# Designing a minibinder against an actinomycete thioesterase domain

The target was a thioesterase domain-containing protein from Actinomycetes.

Target sequence: MGTRPDASAVVYAFGEAGTGAAAWKGFRAGLGEQAEVRAIRLPGRESRYNERPVSSVREHLDDLADDLAALVDGDERPYVLVGLCVGSLSAFELARFLTVRDGHRPGGLVVGQQRAPAELPGDAAPVHTYSKEEFRAWCEEYLRDRPQLATPATLDFFAPMLQADFSLVPTYRYAPSPLLSCAVTAVCDDEGAEYTRGWADITEGAFRLRCQADHVTVDSLIAPTVDQIAQQGRL

Starting binder: MVEELIEEIFEEIKELFKELNEENEKPKPDKKFFDEDDDDDISELFDKLFDSAENAESPEEFIEGLKKLLKKLKEKVKK

Predicted structure:
């Protein structure tokens, strides 16, 4: 798999808690030659494992915003940001940053399986304040349905990254403005529709909600992303 | 017990993975955005370890995955 410089669009992809850039391989294959996919690699995972993880949307912006701005300003192709779960929050705030500055604006935002920013729970567990032992205890309860991930040896290895990723919600501070101007598509399972409709409020552009019966994965985001790219190509 | 076996295998995996990462410099900004030619075996092994832990349906399946990863890690360290 190489870069796709002949693709007509670029996708910047932001993954769910515990994942990195490699989680997007199937998504990249599904887009084929329609887009060049640039998946985000955050500190504390993959080849950045020895770096201290970042643990808030503000820190994600501090790490990424200037580099992303330089990349999009250096590329005339339209681009779309795509986020899954908590990655949707960083994708949204980076899209907002890119929208309000002078430069190449995003053509679209796709978010998956994430409550709208205004619908985030006010009492989310404050995992960002937990000691190592408190976080491990929380994970044993929170991850009951994934018991192999919750084992002590496994958590010792992944906990700094997981604690950082789970800290995104309790530390996130949503402001209603500025709005995006691009189209936004939100994808959720049927149970999430109530809490996902609020994504319509973060853009002046078109909004589409797509619900599905099954759990939303990176593969679920292929078709919505193709649709967003197709809208860009209608000049 | 099964718990002790998982712990023993994972500690060996952890030690080898740390050894593979100890000589890495902090990634430059252009490494923050994956390109398709990312040939970083360390990243791939890390993600497979996480996937195995997240998706294994039984302790036996997890142990099998850990042993496969351990074998791959041992091969990488010998390079």
């Amino acid at each position: 798999m190489g870069t796709r410089p002949d693709a007509s669009a670029v996708v910047y992809a932001f993954g769910e808690a515990g994942t990195g850039a490699a989680a997007w391989k199937g998504f990249r294959a599904g887009l084929g030659e329609q887009a060049e996919v640039r998946a985000i690699r955050l500190p504390g995972r993959e080849s950045r494992y020895n770096e201290r993880p970042v643990s808030s949307v503000r820190e994600h912006l501090d790490d990424l915003a200037d580099d992303l701005a330089a990349l999009v300003d250096g590329d005339e192709r339209p681009y779309v940001l795509v986020g899954l779960c908590v990655g949707s929050l960083s994708a949204f705030e980076l899209a907002r940053f890119l929208t309000v500055r002078d430069g190449h604006r995003p053509g679209g935002l796709v978010v998956g399986q994430q409550r709208a920013p205004a619908e985030l729970p006010g009492d989310a567990a404050p995992v960002h304040t937990y000691s190592k032992e408190e976080f491990r205890a929380w994970c044993e309860e929170y991850l009951r349905d994934r018991p192999q991930l919750a084992t002590p040896a496994t958590l010792d290895f992944f906990a700094p990254m997981l604690q950082a990723d789970f800290s995104l919600v309790p530390t996130y501070r949503y402001a209603p403005s500025p709005l995006l101007s691009c189209a936004v598509t939100a994808v959720c399972d049927d149970e999430g529709a109530e809490y996902t409709r609020g994504w319509a409020d973060i853009t002046e552009g078109a909004f589409r909600l797509r619900c599905q019966a099954d759990h939303v994965t990176v593969d679920s985001l292929i078709a919505p992303t193709v649709d967003q790219i197709a809208q860009q190509g209608r000049l | 017990m099964v718990e002790e076996l998982i712990e023993e295998i994972f500690e060996e995996i952890k030690e080898l993975f740390k050894e593979l990462n100890e000589e890495n410099e902090k990634p430059k900004p252009d490494k923050k955005f994956f390109d398709e030619d990312d040939d970083d075996d360390i990243s791939e092994l890390f993600d497979k370890l996480f996937d195995s832990a997240e998706n294994a349906e039984s302790p036996e399946e997890f142990i099998e995955g850990l042993k496969k990863l351990l074998k791959k890690l041992k091969e990488k360290v010998k390079k």

All structures and effects on binding described here were predicted by computer, and none was measured.

## The long loop and helix 2

The first candidate carried F33L, L49R and A56M and, compared with the starting binder, produced looser predicted binding. Binder F33 had nestled among the target's Y12, I40, L64, L68 and L71, while binder L49 lay against target F157 and F158. Shrinking one hydrophobic side chain and charging the other could both have hurt, but the complex was too uncertain to show new contacts.

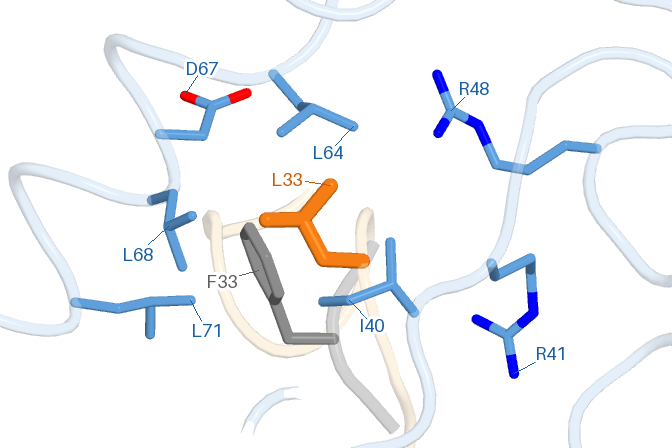
Binder mutation F33L near target I40, L64, L68 and L71, with the old side chain gray, the new one orange and target residues blue. Dashes in these pictures mark polar contacts in a single prediction; a bond that most other predictions lack is treated as absent in the text.

With F46Y alone, predicted affinity improved, and this candidate became the current lead. The tyrosine kept the phenylalanine's neighbours, the target's R45, E46, Y49, F157, F158 and M161. A hydroxyl may suit this partly polar, partly greasy site, though no new hydrogen bond appeared to explain the gain.

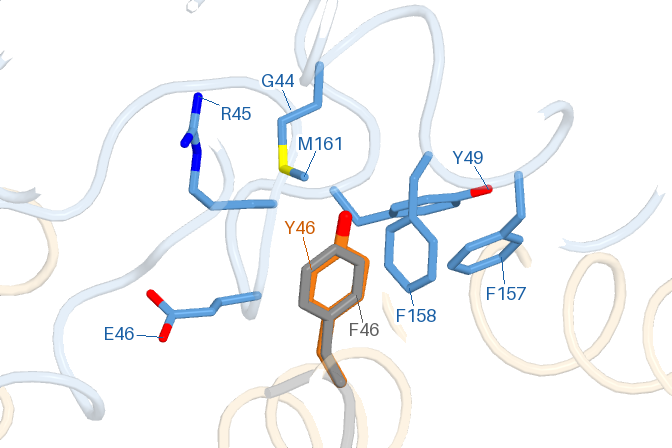
Binder mutation F46Y among target R45, E46, Y49, F157, F158 and M161.

The E7R, F34Y, F62L variant was predicted to bind the target better, and all three mutations were carried forward. On helix 1, R7 kept the contact with target A153 and added a salt bridge to target D156, a plausible benefit of reversing the charge. Binder residue 34 only grazed the target with either ring, and L62 loosened the hold on target Q148. The credit could not be divided among them.

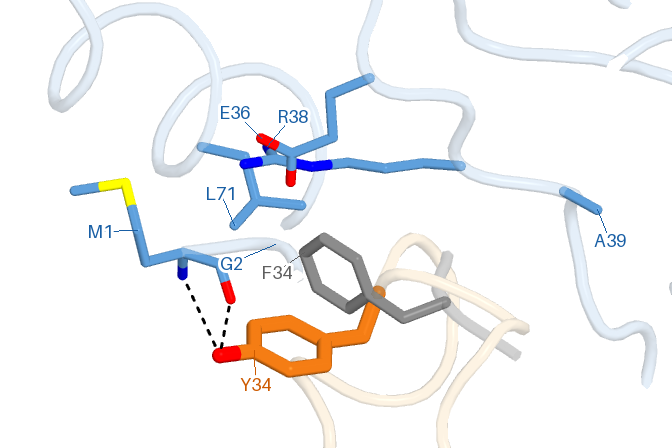
Binder mutation F34Y near target R38 and A39.

Predicted affinity went down for E22L, E36R and L49R, so the current lead stayed. Binder residue 22 remained peripheral. Binder E36 had rested against target A21 and R28, but the arginine made only glancing contacts, perhaps repelled by R28. Binder R49 still reached target F157 and F158, though it brought a charge to their nonpolar rings.

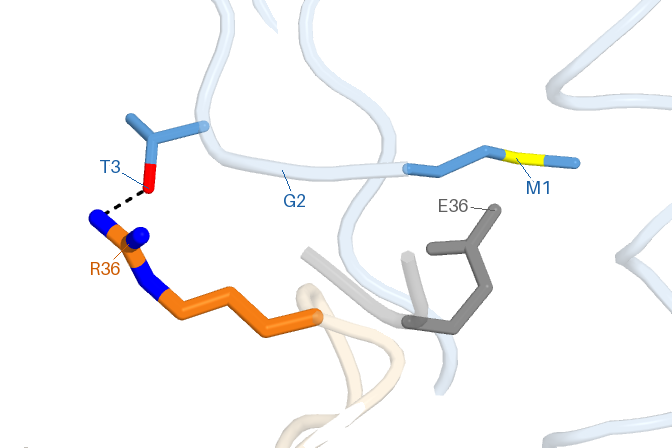
Binder mutation E36R near target M1, G2 and T3, with the old binder superposed on the new pose.

## Helices 1 and 3 and the target surface around T154

Adding S58N and L62I to the current lead produced tighter binding in the model, and both were kept. Binder residue 58 merely brushed target Q148 before and after, whereas I62 settled against that glutamine more fully than the leucine had. The branched side chain may have fitted this edge better, but it was not tested alone.

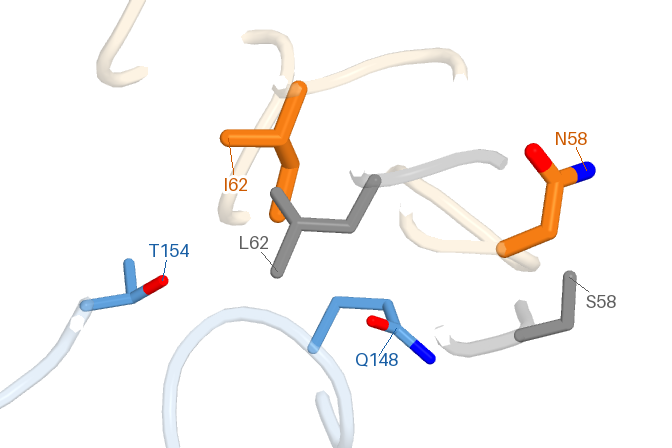
Binder mutations L62I and S58N near target Q148 and T154.

Predicted affinity was badly compromised by F17V with L49A, and the pair was dropped. Binder F17 had leaned on target Y49, with a backbone hydrogen bond to target N50; valine lost the bond and scarcely reached the ring. Binder A49 likewise fell short of target F158. Both mutations removed hydrophobic bulk, probably leaving gaps beside the target's aromatics.

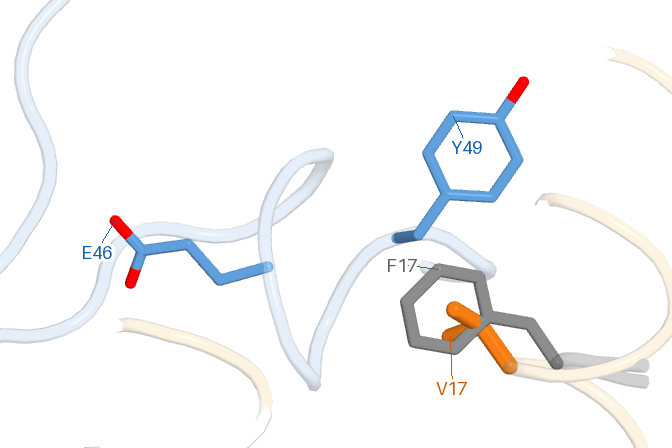
Binder mutation F17V near target E46 and Y49, with the old binder overlaid on the new pose.

The I6L, F10Y, E44D variant was predicted to bind much worse than the current lead. Binder F10 had fitted against target A153, T154, F157 and F158; tyrosine gained a hydrogen bond to T154 but lost F158. Binder residue 6 stayed marginal, and D44 formed a new salt bridge with target K25. The added polar contacts evidently did not make up for what the combination cost.

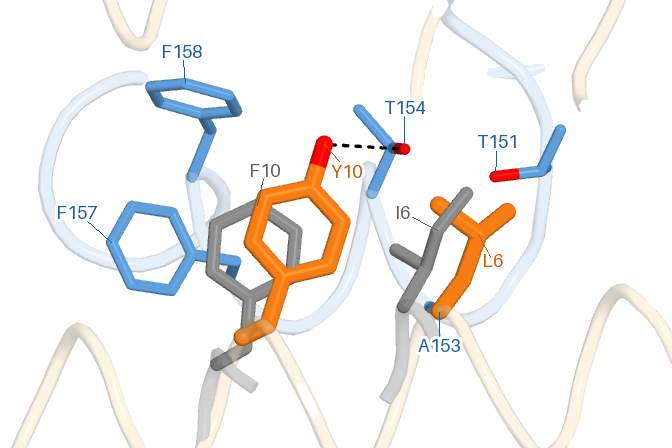
Binder mutations F10Y and I6L beside target A153, T154, F157 and F158.

## The target's A21 and L149 patches and their surroundings

Predicted affinity fell with K14D, Y34E and D47R, and none was retained. Binder residue 14 traded contact with target F157 for a hydrogen bond to target Y49. Binder E34 kept the backbone pairing with target A39 and gained a salt bridge to target R41, but sat near the like-charged target E46. Binder D47 had hydrogen-bonded to the backbone of target A21 and A22, and arginine gave that up. A carboxylate can accept bonds from backbone amides as arginine cannot, which may have mattered.

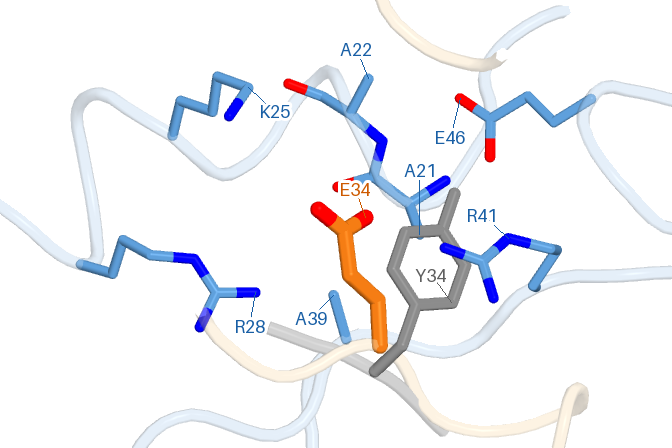
Binder mutation Y34E among target A21, R28, A39, R41 and E46.

A53T alone, compared with the current lead, produced far looser predicted binding. The binder's alanine had tucked against target L149, close enough for the two backbones to hydrogen-bond. Threonine lost both interactions and touched target T154 instead. The likely reason was that this end of helix 2 had no room for a branched side chain.

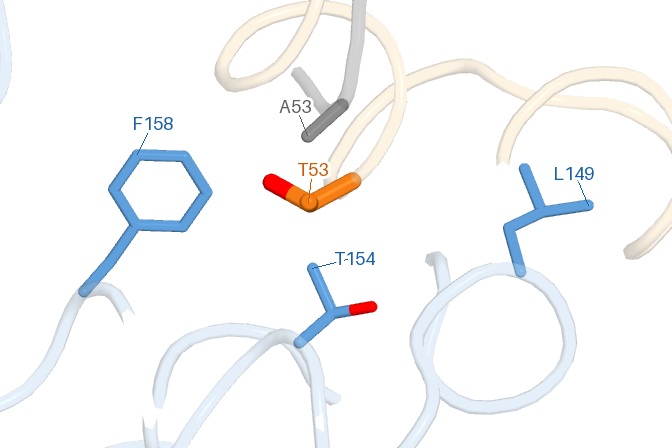
Binder mutation A53T near target L149, T154 and F158.

For F10Y with P59M, modelled affinity was severely compromised. Binder Y10 again bonded to target T154 and lost target F158, while M59 reached target T151 from a position where proline had only skimmed Q148. A second large drop cast suspicion on the tyrosine, although losing proline at the start of helix 3 could also have contributed.

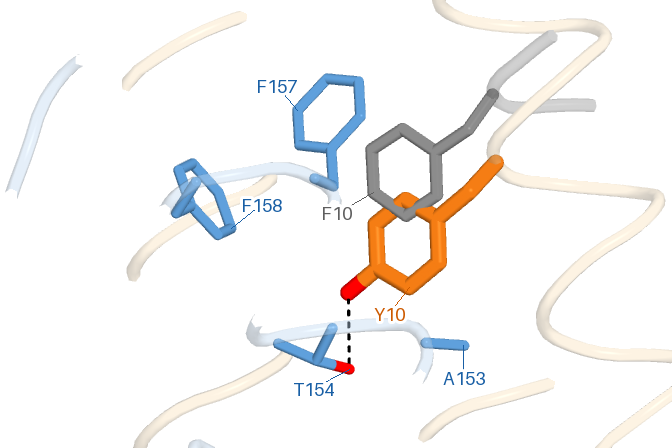
Binder mutation F10Y against target A153, T154, F157 and F158.

The N21A, I42K, E57V variant was expected to bind the target far worse, and the current lead stood. Binder N21 had rested on target N50, while binder I42 lay at the fringe of target E46 and S47, and binder E57 at that of target Q148. The variant could not be placed reliably, and these modest contacts did not explain so large a loss.

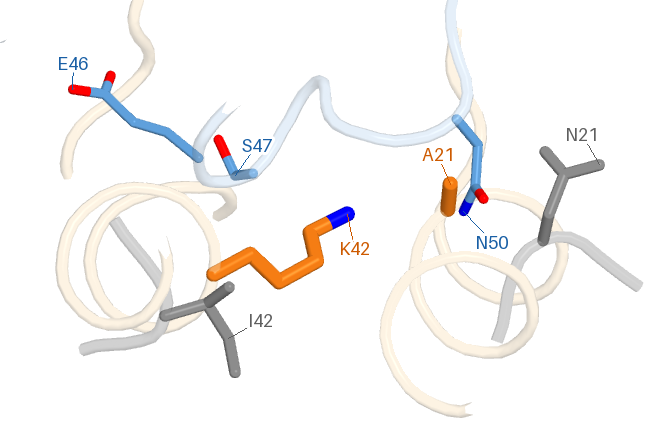
Binder mutations N21A and I42K near target E46, S47 and N50, with the variant superposed on the earlier design's pose.

## The long loop and the charged surface around target R41

Predicted affinity dropped sharply for F33L with D37L. Binder L33 kept target L71, touched D67 and bonded to the backbone of R41, but no longer reached Y12, I40, L64 or L68. Next door, binder K32 lost its own backbone pairing with target R41, suggesting that the phenylalanine had held the loop in register. Binder L37 also forfeited the aspartate's salt bridge to target R28.

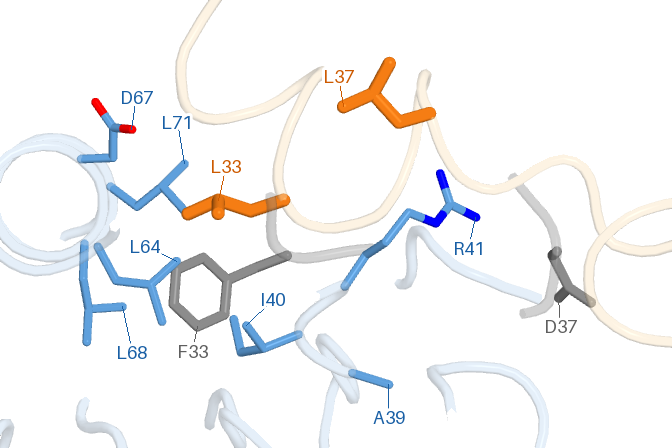
Binder mutations F33L and D37L, with target I40, R41, L64, L68 and L71.

F10W and K32D together produced much looser computed binding than the current lead. Binder W10 kept the phenylalanine's contacts, including target F158, and bonded to target T154. Binder K32 had formed salt bridges with target D63 and D67; aspartate paired with target R48 instead but faced those acids with its own negative charge. Repulsion was a plausible cause, though the larger ring could not be excluded.

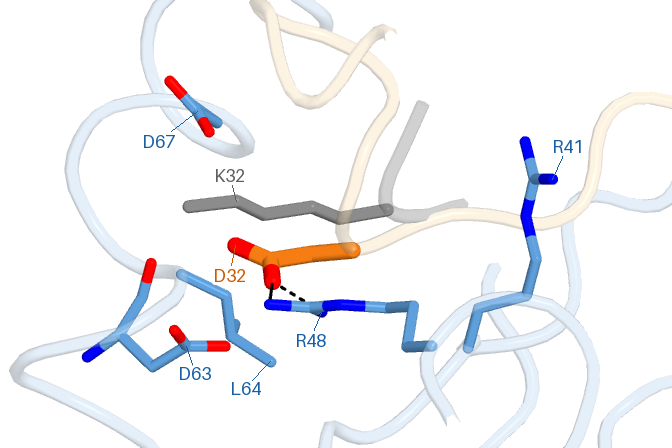
Binder mutation K32D among target R41, R48, D63 and D67.

Predicted affinity was heavily compromised for F17R with D47N. Binder R17 still lay along target Y49 and bonded to its backbone, but the bond to target N50 was gone. Binder N47 hydrogen-bonded to target E46 and left G20, A21 and A22. Like arginine earlier, it abandoned the aspartate's backbone bonds, which may have been worth more than relieving the repulsion from target E46.

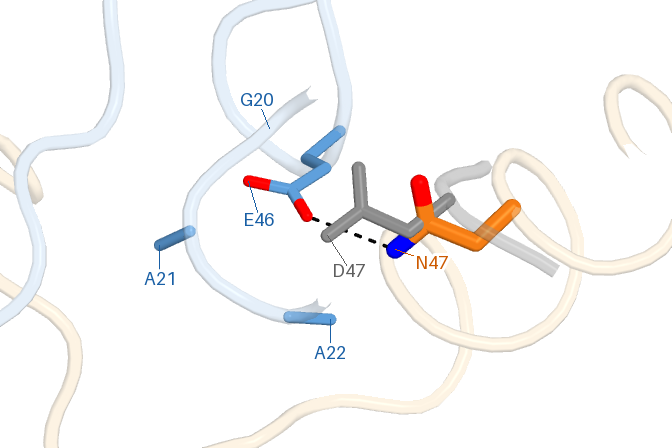
Binder mutation D47N near target G20, A21, A22 and E46.

The K32R, D35R, Y46R variant was predicted to bind far worse and was set aside. The model found no trustworthy arrangement, so only the old contacts offered clues. Binder R32 preserved the charge facing target D63 and D67, but R35 reversed one that had paired with target R28. Binder R46 replaced a well-surrounded aromatic ring with a positive charge beside target R45.

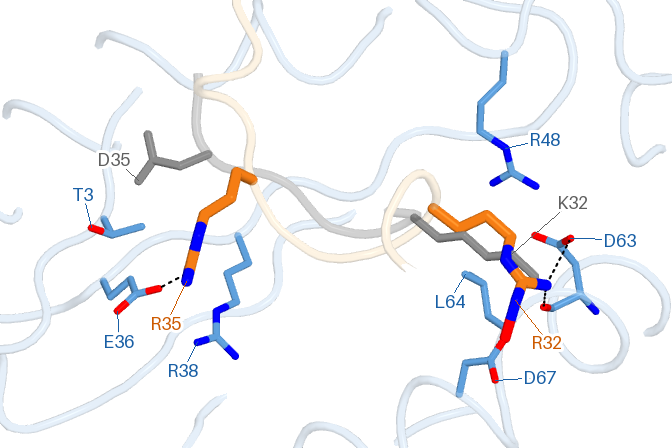
Binder mutations K32R and D35R, with target T3, R48, D63 and D67.

Predicted affinity went up with K28L, Y34Q and S43D, and this candidate became the current lead. Binder L28 met target D67, where lysine had made no stable contact. Binder Q34 kept the backbone pairing with target A39 and added hydrogen bonds to target R28, without the charge that E34 had brought near target E46. Binder D43 retained the serine's bonds to target S47 and turned its hydrogen bond with target R41 into a salt bridge, despite lying near target E46 itself. Any of the three could have helped.

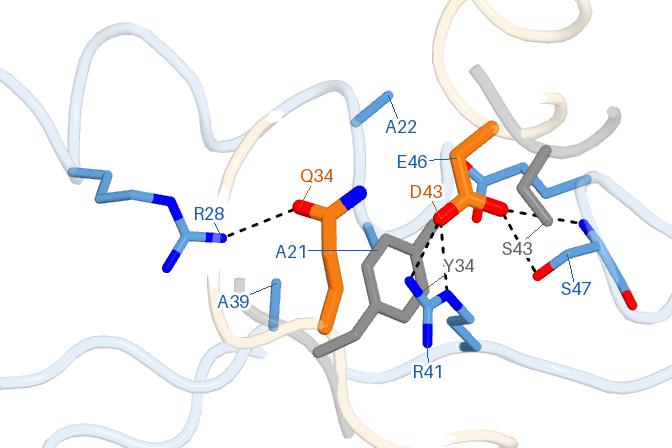
Binder mutations Y34Q and S43D among target R28, A39, R41, E46 and S47.

## The whole interface

That candidate was the best overall, with a confidently modelled interface and far better predicted binding than the start. It differed from the starting binder by E7R, K28L, F34Q, S43D, F46Y, S58N and F62I.

Final binder: MVEELIREIFEEIKELFKELNEENEKPLPDKKFQDEDDDDDIDELYDKLFDSAENAENPEEIIEGLKKLLKKLKEKVKK

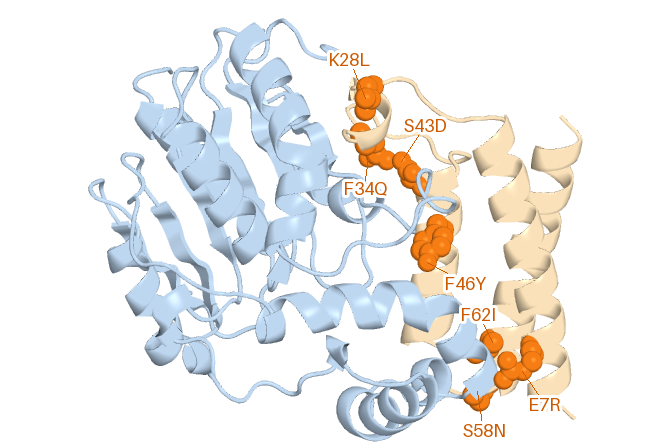
The final complex, with the target pale blue, the binder pale orange and side chains that differ from the start as orange spheres.

The predictions favored hydrophobic coverage of the target's Y49, F157 and F158 by binder F10, F17, Y46, L49 and the untested F50, along with binder F33 in the separate pocket lined by target I40, L68 and L71. They preferred tyrosine to phenylalanine at binder position 46, and alanine to threonine at 53, beside target L149. Only those two preferences rested on single mutations; the rest were inferred from combinations.

Around this core, the favored designs matched the target's polar groups: binder R7 to target D156, K32 to target D63 and D67, D43 to target R41, and D47 beside target A22. Binder position 34 accepted a neutral glutamine while pairing with the backbone of target A39, and I62 suited the rim.

The models argued against shrinking or charging the hydrophobic anchors, enlarging binder F10 or A53, and reversing charges in the binder's long loop. A new hydrogen bond or salt bridge seldom seemed to pay when it came at the expense of existing fit.